Reading an antibody interface with an Aliivibrio HPt domain

The starting design is an antibody Fv modelled against a largely helical face of its target, an HPt domain-containing protein from Aliivibrio.

Target sequence: MINIEMLDDMFGGDKEITQQLFELYLEENATTGDIILTQYESNDLSALFHTSHTLSGALGNLCEMDILPKIKEIEAAAKTENTPNKETIDTVIEGLNKIKEQMRNHLSS

Starting design: VH: QLQLQESGPGLVKPSETLTLTCTVSGGSDDGGGEAYVWIRQPPGKGLEWIGHILVFEITIYNPSLKSRVTVSVDTSKNQFSLKLNSVAATDTALYYCARSWYDGNGKLKEIWGQGTLVTVSS VL: QSALTQPASVSGSPGQSITISCTGTSSDVRDLDYVSWYQQHPGKAPELMIYKVSKRASGVSDRFSGSKSGNTASLTISGLQAEDEADYYCSSYLVGAIKVFGGGTKLTVL

Backbone model:
């Protein structure tokens, strides 16, 4: 889950800046969960590493702290050419869907 | 231990461009939400915020300096920079860089450099 | 004029409590919910003491506290000590995540 309070603190409560951040994230990452699943199912560990690495950076910038450790587990496993645990993949995909929903709800309020 | 160090010229002629670099060293990056900040302080006077780079390189400047200032970051060198065009005597100041971020517990951290004096003189 | 107004100076004796005010003077100042306080000793960089009105930065003594009421934020220093003699700046956000500093307050310990 995104820590919206922490982002608001960074921007002094400026909702337009937070809105722009969420729009940019969703433009780039709305389908990243589906991409991760496809890469996992095809055992494309090189692509999975790059996807999880980029995603880790984006969520770190957004002060996300709940699923970020699980994304880093996927990244680490893929970096050493090991298949990540399926449970970890499923947790990340579920978490990404919740983050997407959180952002869309915030944008519509 | 995270440390910031400003570097650049101590003396700049009027109408020229001031360029300063801040080098970030020694830290491990637990947490996120980083901001890179430039602040100045004319001798014997108060603090003036120049601008900052926020997440996704969103860059915001002091409106009084906006027409003359550029701030940038180079993550490959662990550096961020200030460029101030067309300097005048009133730009003489101690220039600070700072980095703020939120740690793994969600607490704000902020580290400043020691400052570098820039004098604008003919 | 700065969008944040501070007194130019305040003074107190060792052991007393003092309060430094920071008043928003523009409609562009965000409700003072994001006020920070900095301490600056002569020849040194400023140090963050308080953020988000009342949260102490790591390592800051509980003698320092922050509050707000209306358009005024306050830094209170209890049990005043000689090393508290310094310049103090408030900072807040304007619209558009623009930051501003108050003019600064010189605290003298007599």
């Amino acid at each position: 889950m995104i820590n919206i309070e922490m982002l608001d603190d960074m921007f002094g409560g400026d909702k337009e800046i937070t809105q722009q951040l969420f729009e940019l994230y969703l433009e780039e990452n709305a389908t990243t969960g589906d991409i991760i699943l496809t890469q996992y199912e095809s055992n494309d560990l090189s692509a999975l590493f790059h996807t999880s690495h980029t995603l880790s950076g984006a969520l770190g910038n957004l002060c996300e702290m709940d699923i970020l450790p699980k994304i880093k587990e996927i990244e680490a496993a893929a970096k050493t050419e090991n298949t990540p645990n399926k449970e970890t993949i499923d947790t990340v995909i579920e978490g990404l869907n919740k983050i997407k929903e959180q952002m869309r709800n915030h944008l519509s309020s | 231990q995270l440390q910031l160090q400003e570097s650049g010229p101590g003396l700049v002629k009027p109408s020229e461009t001031l360029t300063l670099t801040c080098t970030v060293s020694g830290g491990s990056d637990d947490g996120g939400g980083e901001a890179y900040v430039w602040i100045r302080q004319p001798p014997g006077k108060g603090l003036e915020w120049i601008g900052h780079i926020l997440v996704f390189e969103i860059t915001i400047y002091n409106p009084s300096l906006k027409s003359r200032v550029t701030v940038s970051v180079d993550t490959s060198k662990n550096q961020f920079s200030l460029k101030l065009n067309s300097v005048a005597a009133t730009d003489t100041a101690l220039y600070y860089c700072a980095r703020s971020w939120y740690d793994g517990n969600g607490k704000l951290k902020e580290i400043w450099g020691q400052g570098t004096l820039v004098t604008v003189s003919s | 004029q700065s969008a944040l107004t501070q007194p130019a100076s305040v003074s107190g004796s060792p052991g007393q409590s003092i309060t430094i005010s920071c008043t928003g003077t523009s409609s562009d100042v965000r409700d003072l919910d994001y006020v920070s306080w900095y301490q600056q000793h002569p020849g040194k960089a400023p140090e963050l003491m308080i953020y988000k009105v009342s949260k102490r930065a790591s390592g800051v003594s509980d003698r320092f506290s922050g509050s707000k009421s209306g358009n005024t934020a306050s830094l209170t220093i209890s049990g005043l000590q000689a090393e508290d003699e310094a310049d103090y700046y408030c900072s807040s956000y304007l619209v558009g995540a623009i930051k501003v500093f108050g003019g600064g307050t010189k605290l003298t310990v007599l």

Binder residues carry H: or L: for the heavy or light chain, target residues have no prefix, and numbering is sequential along each chain. The heavy chain covers a mostly hydrophobic patch: H:Leu54 meets Phe11, H:Val55, H:Phe56 and H:Ile58 gather around Leu21, and H:Tyr102 lies against Met6 and Met10. The light chain takes a more polar stretch, where L:Tyr34 covers Asp8, Asp9, Gly12 and Gly13, and L:Lys52 forms salt bridges with Glu5 and Asp9.

All structures and binding outcomes here come from computation, not measurement. Each mutant is built on and compared with the running best, initially the starting design.

What happens to binding of the target when the binder carries H:G32Y and H:Y102F?

Result: Predicted binding improves greatly, and both edits enter the running best. Where glycine only grazed Gly60 and Cys63, H:Tyr32 rests against them and reaches Glu64, Met65 and Leu68. H:Phe102 keeps Met6 and Met10 and adds Asp9 and Cys63. Nearby, H:Gly33 gains a backbone hydrogen bond to Gly60, and H:Asp30 a salt bridge to Lys72. Filling empty space with a ring and removing a hydroxyl beside methionines could both help, but their shares cannot be separated.

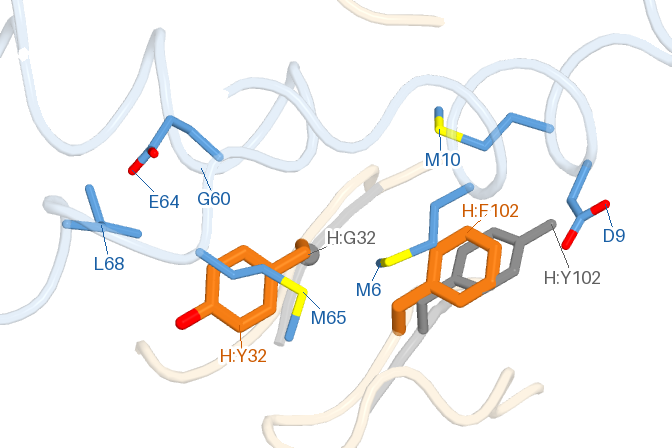
H:G32Y and H:Y102F, with old side chains gray, new ones orange, and target residues including Met6, Met10, Met65 and Leu68 blue. Each close-up shows one of several predicted models, with close polar atoms joined by dashes; the text follows the consensus of the predictions, so the two can differ.

What verdict would you give H:D29S with H:G33A for binding the target?

Result: Unfavourable; predicted binding goes down, and neither edit is kept. Position H:29 has no lasting target contact either way. H:Ala33 retains the bond to Gly60 and adds Met10, but H:Tyr32 loses Glu64 and H:Phe56 loses Leu24 and Tyr25. The added methyl may disturb the seating of these rings.

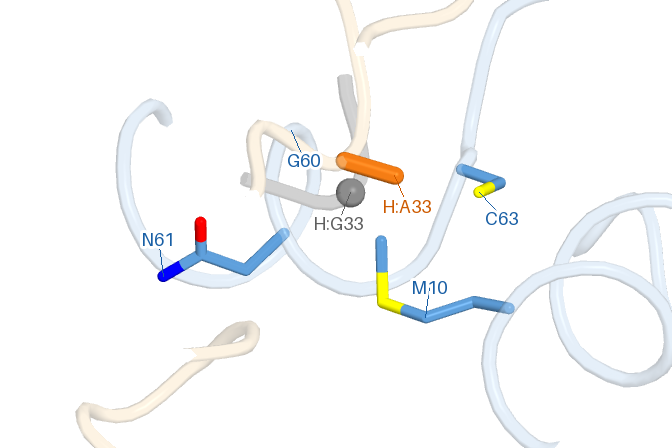
H:G33A beside target Met10, Gly60, Asn61 and Cys63.

Do H:V55A and H:G106K give the target a stronger partner than the running best?

Result: Yes, a stronger partner is predicted, and both edits are carried forward. H:Ala55 gives up valine's contact with Leu21 but stays against Asn61. H:Lys106 lies along Met6 and Met65, which glycine hardly reached, plausibly using the hydrocarbon part of its side chain. The gain could come from that cover, an easier fit at H:55, or both.

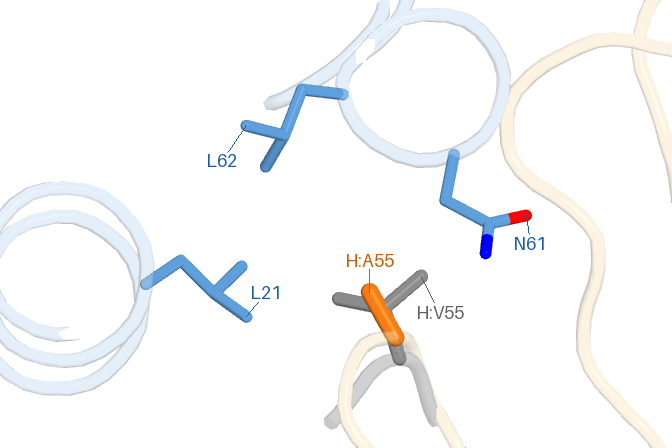
H:V55A beside target Leu21, Asn61 and Leu62.

How does binding respond when the binder carries H:G33L and H:G104I?

Result: Predicted binding deteriorates sharply, so the running best stands. H:Leu33 keeps the Gly60 bond and adds Leu7, Met10, Phe11, Asn61 and Cys63, while H:Tyr32 again loses Glu64. H:Ile104 finds no stable contact where glycine brushed Met65. The added contacts do not explain the loss; either glycine may allow a loop shape that bulk disrupts.

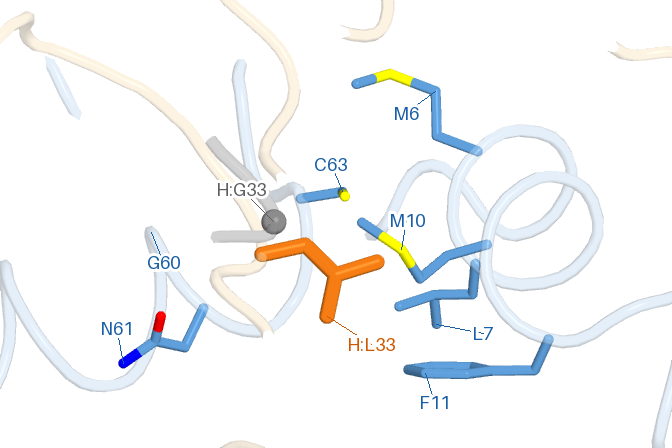
H:G33L among target Leu7, Met10, Phe11, Asn61 and Cys63.

What is your verdict on L:Y93I with L:A97Y?

Result: Neutral; predicted binding is about flat, and the edits are not adopted. L:Ile93 keeps Gly12 but loses Phe11 and tyrosine's hydrogen bond to the Met10 backbone. L:Tyr97 supplies that bond instead, retains alanine's contact with Phe11 and adds Ile17. One tyrosine appears to stand in for the other.

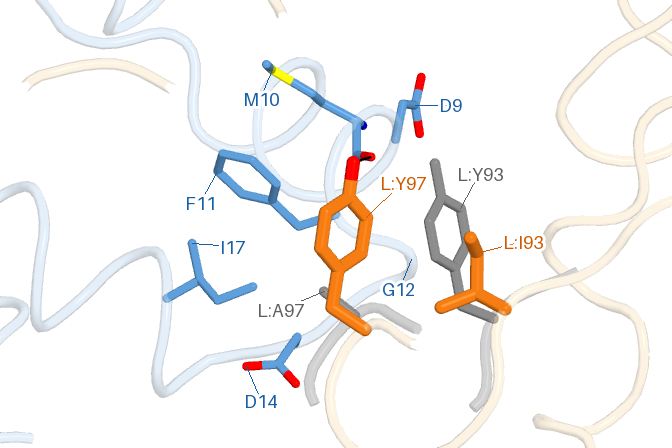
L:Y93I and L:A97Y near target Met10, Phe11, Gly12 and Ile17.

Would H:Y32L and H:F102L make a stronger partner than the running best?

Result: No, a much weaker one is predicted, and both edits are dropped. H:Leu32 keeps Met65 but trades Glu64 and Leu68 for Gly60 and Cys63. H:Leu102 holds Met6 and Met10 while exchanging Asp9 for Cys63. Both sites remain hydrophobic, which suggests that the reach or flat shape of a ring matters at one or both.

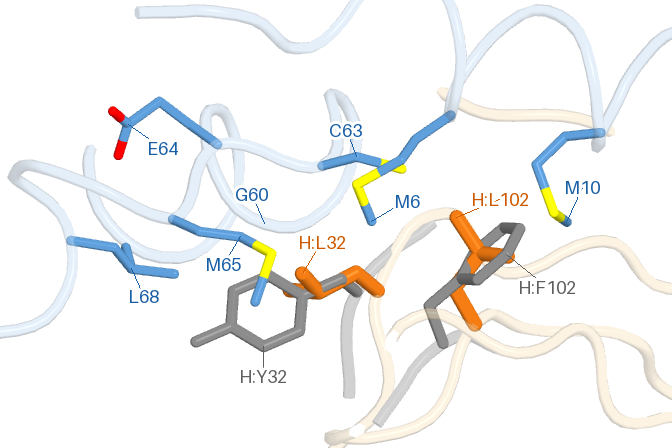
H:Y32L and H:F102L with target Met6, Met10, Cys63, Met65 and Leu68.

What happens to binding with H:Y32M and H:A55N?

Result: Binding is expected to deteriorate greatly, leaving the running best unchanged. H:Met32 touches Met6, Cys63 and Met65 but misses Glu64 and Leu68. H:Asn55 adds Met10 and a hydrogen bond to the Asn61 backbone. However, H:Gly33 loses its bond to Gly60, and H:Phe56 leaves Leu21 and Leu24. The new bond seems poor compensation for those losses.

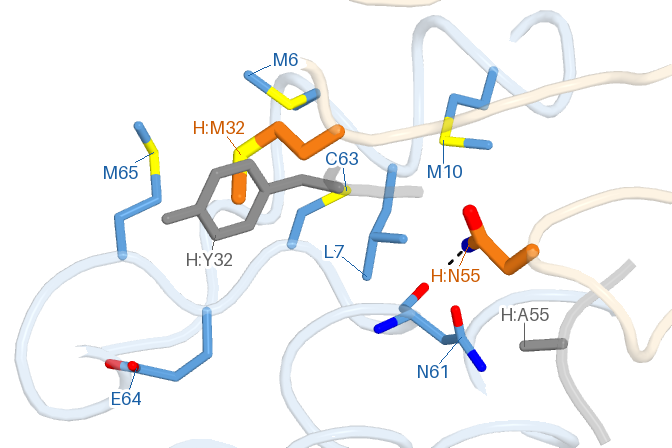
H:Y32M and H:A55N near target Met6, Met10, Asn61 and Met65.

How would you judge H:L54A with H:D103N?

Result: Neutral; computed binding hardly moves, and the running best stays. H:Ala54 still touches Phe11, and H:Ile60 now joins it there, perhaps making up for the smaller side chain. Position H:103 only skims Met65 as either aspartate or asparagine, so its charge may matter little.

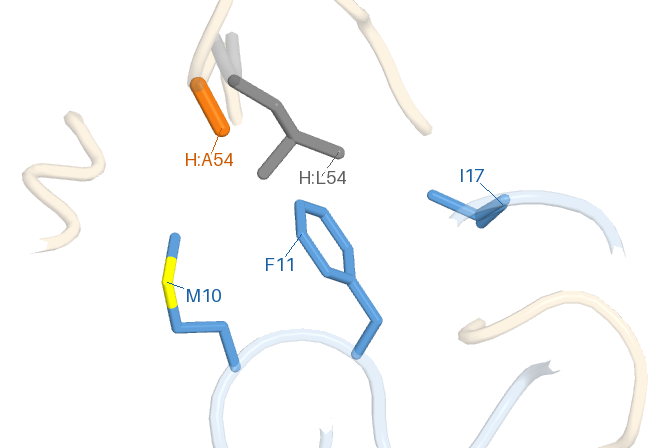
H:L54A beside target Met10, Phe11 and Ile17.

Does the target get a stronger partner from H:G33L and H:F102Y?

Result: No, the model gives a far weaker one, which is set aside. H:Leu33 again reaches Leu7, Met10 and Phe11 as H:Tyr32 loses Glu64. H:Tyr102 keeps Met6 and Met10 but loses Asp9. Both mutants containing H:G33L fare very poorly, which casts suspicion on the leucine, although the restored hydroxyl may also cost something.

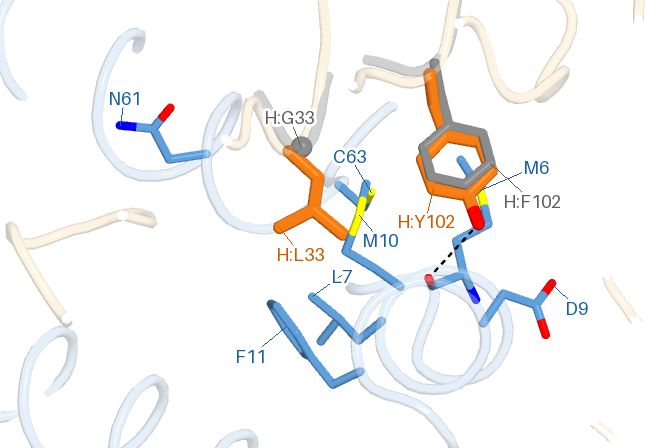
H:G33L and H:F102Y among target Met6, Leu7, Met10 and Phe11.

What becomes of binding when the binder carries H:Y32R and H:A55H?

Result: Predicted binding deteriorates, and neither edit is retained. H:Arg32 keeps Met65 and Leu68, adds Met6, Gly60 and Cys63, and hydrogen-bonds to the Glu64 backbone. H:His55 contacts Asn61 as alanine did, but H:Phe56 loses Leu21 and Leu24. The same loss accompanied H:Asn55, suggesting that larger residues here can unseat the neighbouring ring.

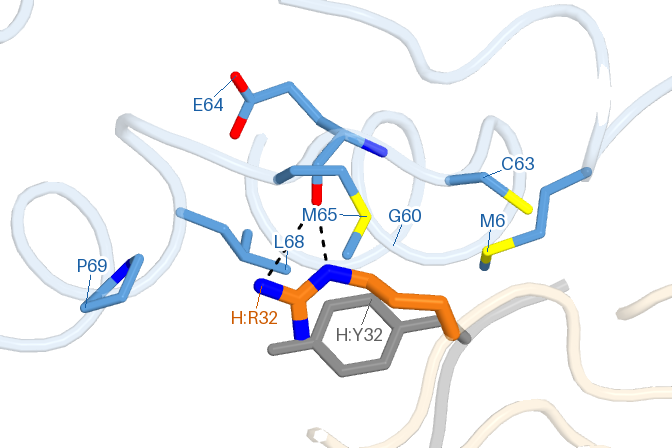
H:Y32R with target Gly60, Cys63, Glu64, Met65 and Leu68.

What verdict would you give H:Y32A with L:Y34T?

Result: Strongly unfavourable; predicted binding falls steeply, and both tyrosines stay. H:Ala32 retains only Met65, and L:Thr34 only Gly12, releasing Asp8, Asp9 and Gly13. L:Lys52 also loses its salt bridge to Glu5. Uncovering two patches at once probably explains the fall, without showing which matters more.

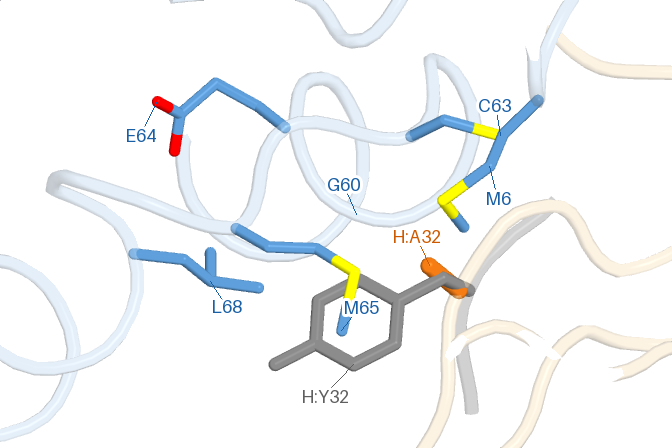
H:Y32A facing target Glu64, Met65 and Leu68.

Is a mutant with L:K52E and L:A97R a stronger partner than the running best?

Result: No, it is predicted to be much weaker and is discarded. L:Glu52 forfeits the salt bridges to Glu5 and Asp9 and puts a negative charge beside Asp9. L:Arg97 gains salt bridges to Asp14 and Glu16 but leaves Phe11, and the backbone hydrogen bonds from L:96 and L:97 to Asp14 disappear. Charge repulsion is a likely contributor, though the changes around L:97 may hurt too.

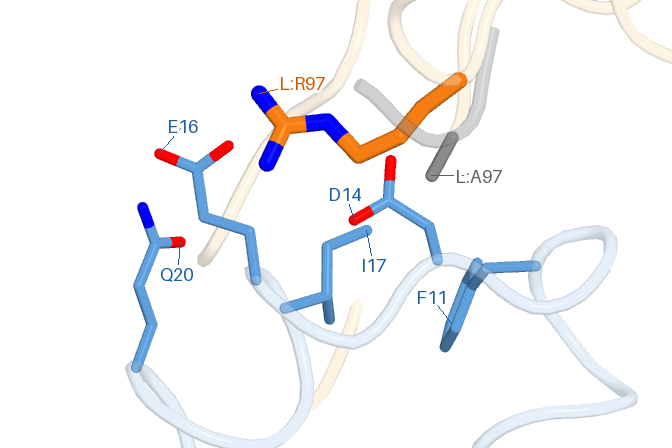
L:A97R near target Phe11, Asp14, Glu16 and Ile17.

What happens to binding when the binder carries H:L54I and L:V95P?

Result: Predicted binding improves, and both edits join the running best. H:Ile54 keeps leucine's contact with Phe11 and also reaches Leu21, so its different branching may fit this hydrophobic patch better. L:Pro95, like valine, scarcely meets Asp14. Proline could help by stiffening its loop, an effect that contacts alone would not reveal.

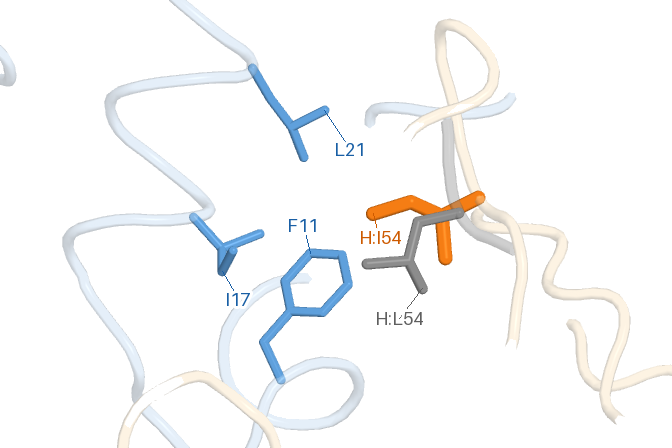
H:L54I beside target Phe11, Ile17 and Leu21.

How would you rate H:Y32L with H:F102V for binding the target?

Result: Very unfavourable; computed binding drops a long way, and the running best holds. H:Leu32 gains Gly60 but loses Glu64 and Leu68. H:Val102 keeps Met6 and Met10 and adds Cys63, while H:Ile54 slips off Leu21. As with the earlier pair of leucines, aliphatic side chains seem unable to replace both rings.

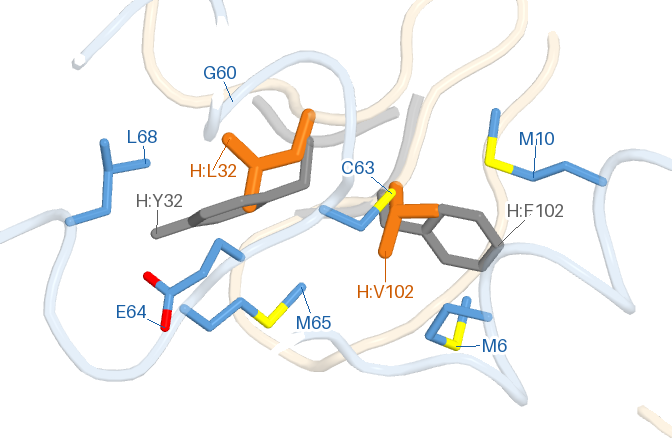
H:Y32L and H:F102V with target Met6, Met10, Cys63, Glu64 and Leu68.

Would H:E34L and L:Y34D give the target a stronger partner?

Result: No, a weaker one is expected, so neither is taken up. Position H:34 remains at the fringe of Met10 and Asn61. L:Asp34 keeps only Gly12 from tyrosine's broad footprint, and L:Lys52 loses Glu5. A short, negative side chain is plausibly a poor cover for a surface bearing Asp8 and Asp9.

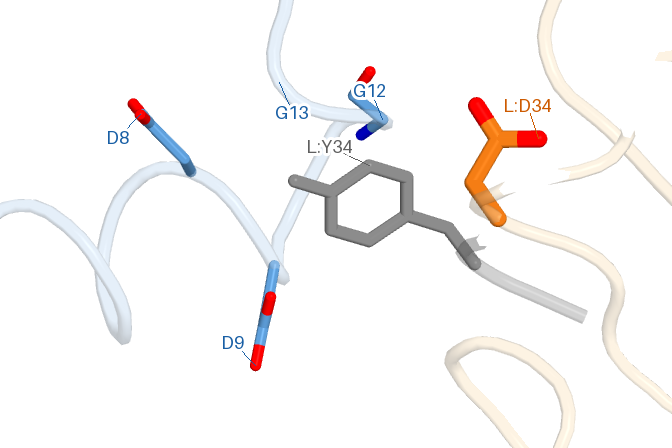
L:Y34D facing target Asp8, Asp9, Gly12 and Gly13.

How does binding respond to H:A55L and H:F102W?

Result: Modelled binding deteriorates, and the edits are left out. H:Leu55 extends beyond Asn61 to Ala58 and Leu62, the very residues that H:Phe56 now loses. H:Trp102 adds Asp9 and a hydrogen bond to the Met6 backbone, while L:Tyr34 loses Asp8. The larger side chains may be gaining contacts at their neighbours' expense.

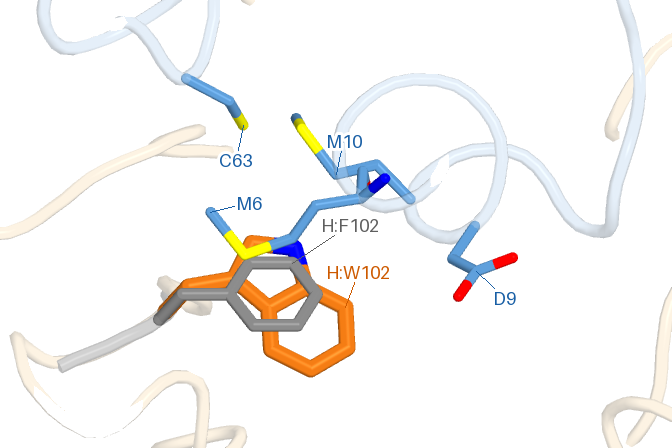
H:F102W beside target Met6, Asp9, Met10 and Cys63.

What is your verdict on H:Y32N with L:K52V?

Result: Unfavourable; predicted binding goes down, and the running best is unchanged. H:Asn32 holds Met65 but lets go of Cys63, Glu64 and Leu68. L:Val52 still touches Asp9 but cannot form lysine's salt bridges. L:Lys55 picks up a bridge to Asp9, which may cushion the loss.

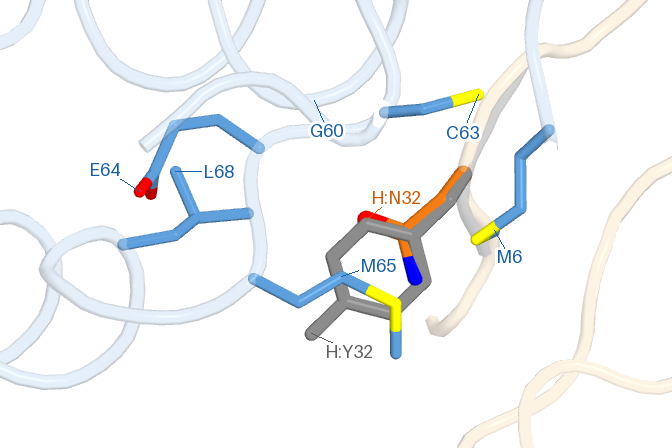
H:Y32N facing target Cys63, Glu64, Met65 and Leu68.

The best design overall carries H:G32Y, H:L54I, H:V55A, H:Y102F, H:G106K and L:V95P. It is predicted to bind far better than the start, and its interface is modelled with confidence.

Final design: VH: QLQLQESGPGLVKPSETLTLTCTVSGGSDDGYGEAYVWIRQPPGKGLEWIGHIIAFEITIYNPSLKSRVTVSVDTSKNQFSLKLNSVAATDTALYYCARSWFDGNKKLKEIWGQGTLVTVSS VL: QSALTQPASVSGSPGQSITISCTGTSSDVRDLDYVSWYQQHPGKAPELMIYKVSKRASGVSDRFSGSKSGNTASLTISGLQAEDEADYYCSSYLPGAIKVFGGGTKLTVL

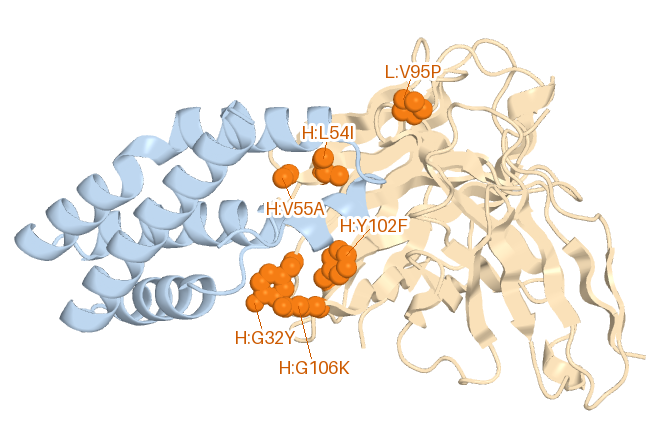
The whole final complex, with the target pale blue, the binder pale orange and side chains that differ from the start as orange spheres.

Because the edits come in pairs, preferences at single positions remain inferences. The predictions favour an aromatic, hydrophobic core: tyrosine at H:32 across Cys63, Glu64, Met65 and Leu68, and phenylalanine at H:102 on Met6 and Met10, with a long side chain such as H:Lys106 spanning Met6 and Met65. Isoleucine at H:54 links Phe11 and Leu21, while H:Phe56 covers Leu21, Leu24, Tyr25, Ala58 and Leu62. Beside the rings, small residues are preferred, namely glycine at H:33 and alanine at H:55.

On the polar side, the predictions favour tyrosine at L:34, a positive charge at L:52 facing Glu5 and Asp9, and a tyrosine at L:93 or L:97 to hydrogen-bond with the Met10 backbone. They argue against replacing the core rings with aliphatic or polar side chains, placing negative charge near Asp8 and Asp9, and adding bulk that wins contacts by displacing a well-seated neighbour.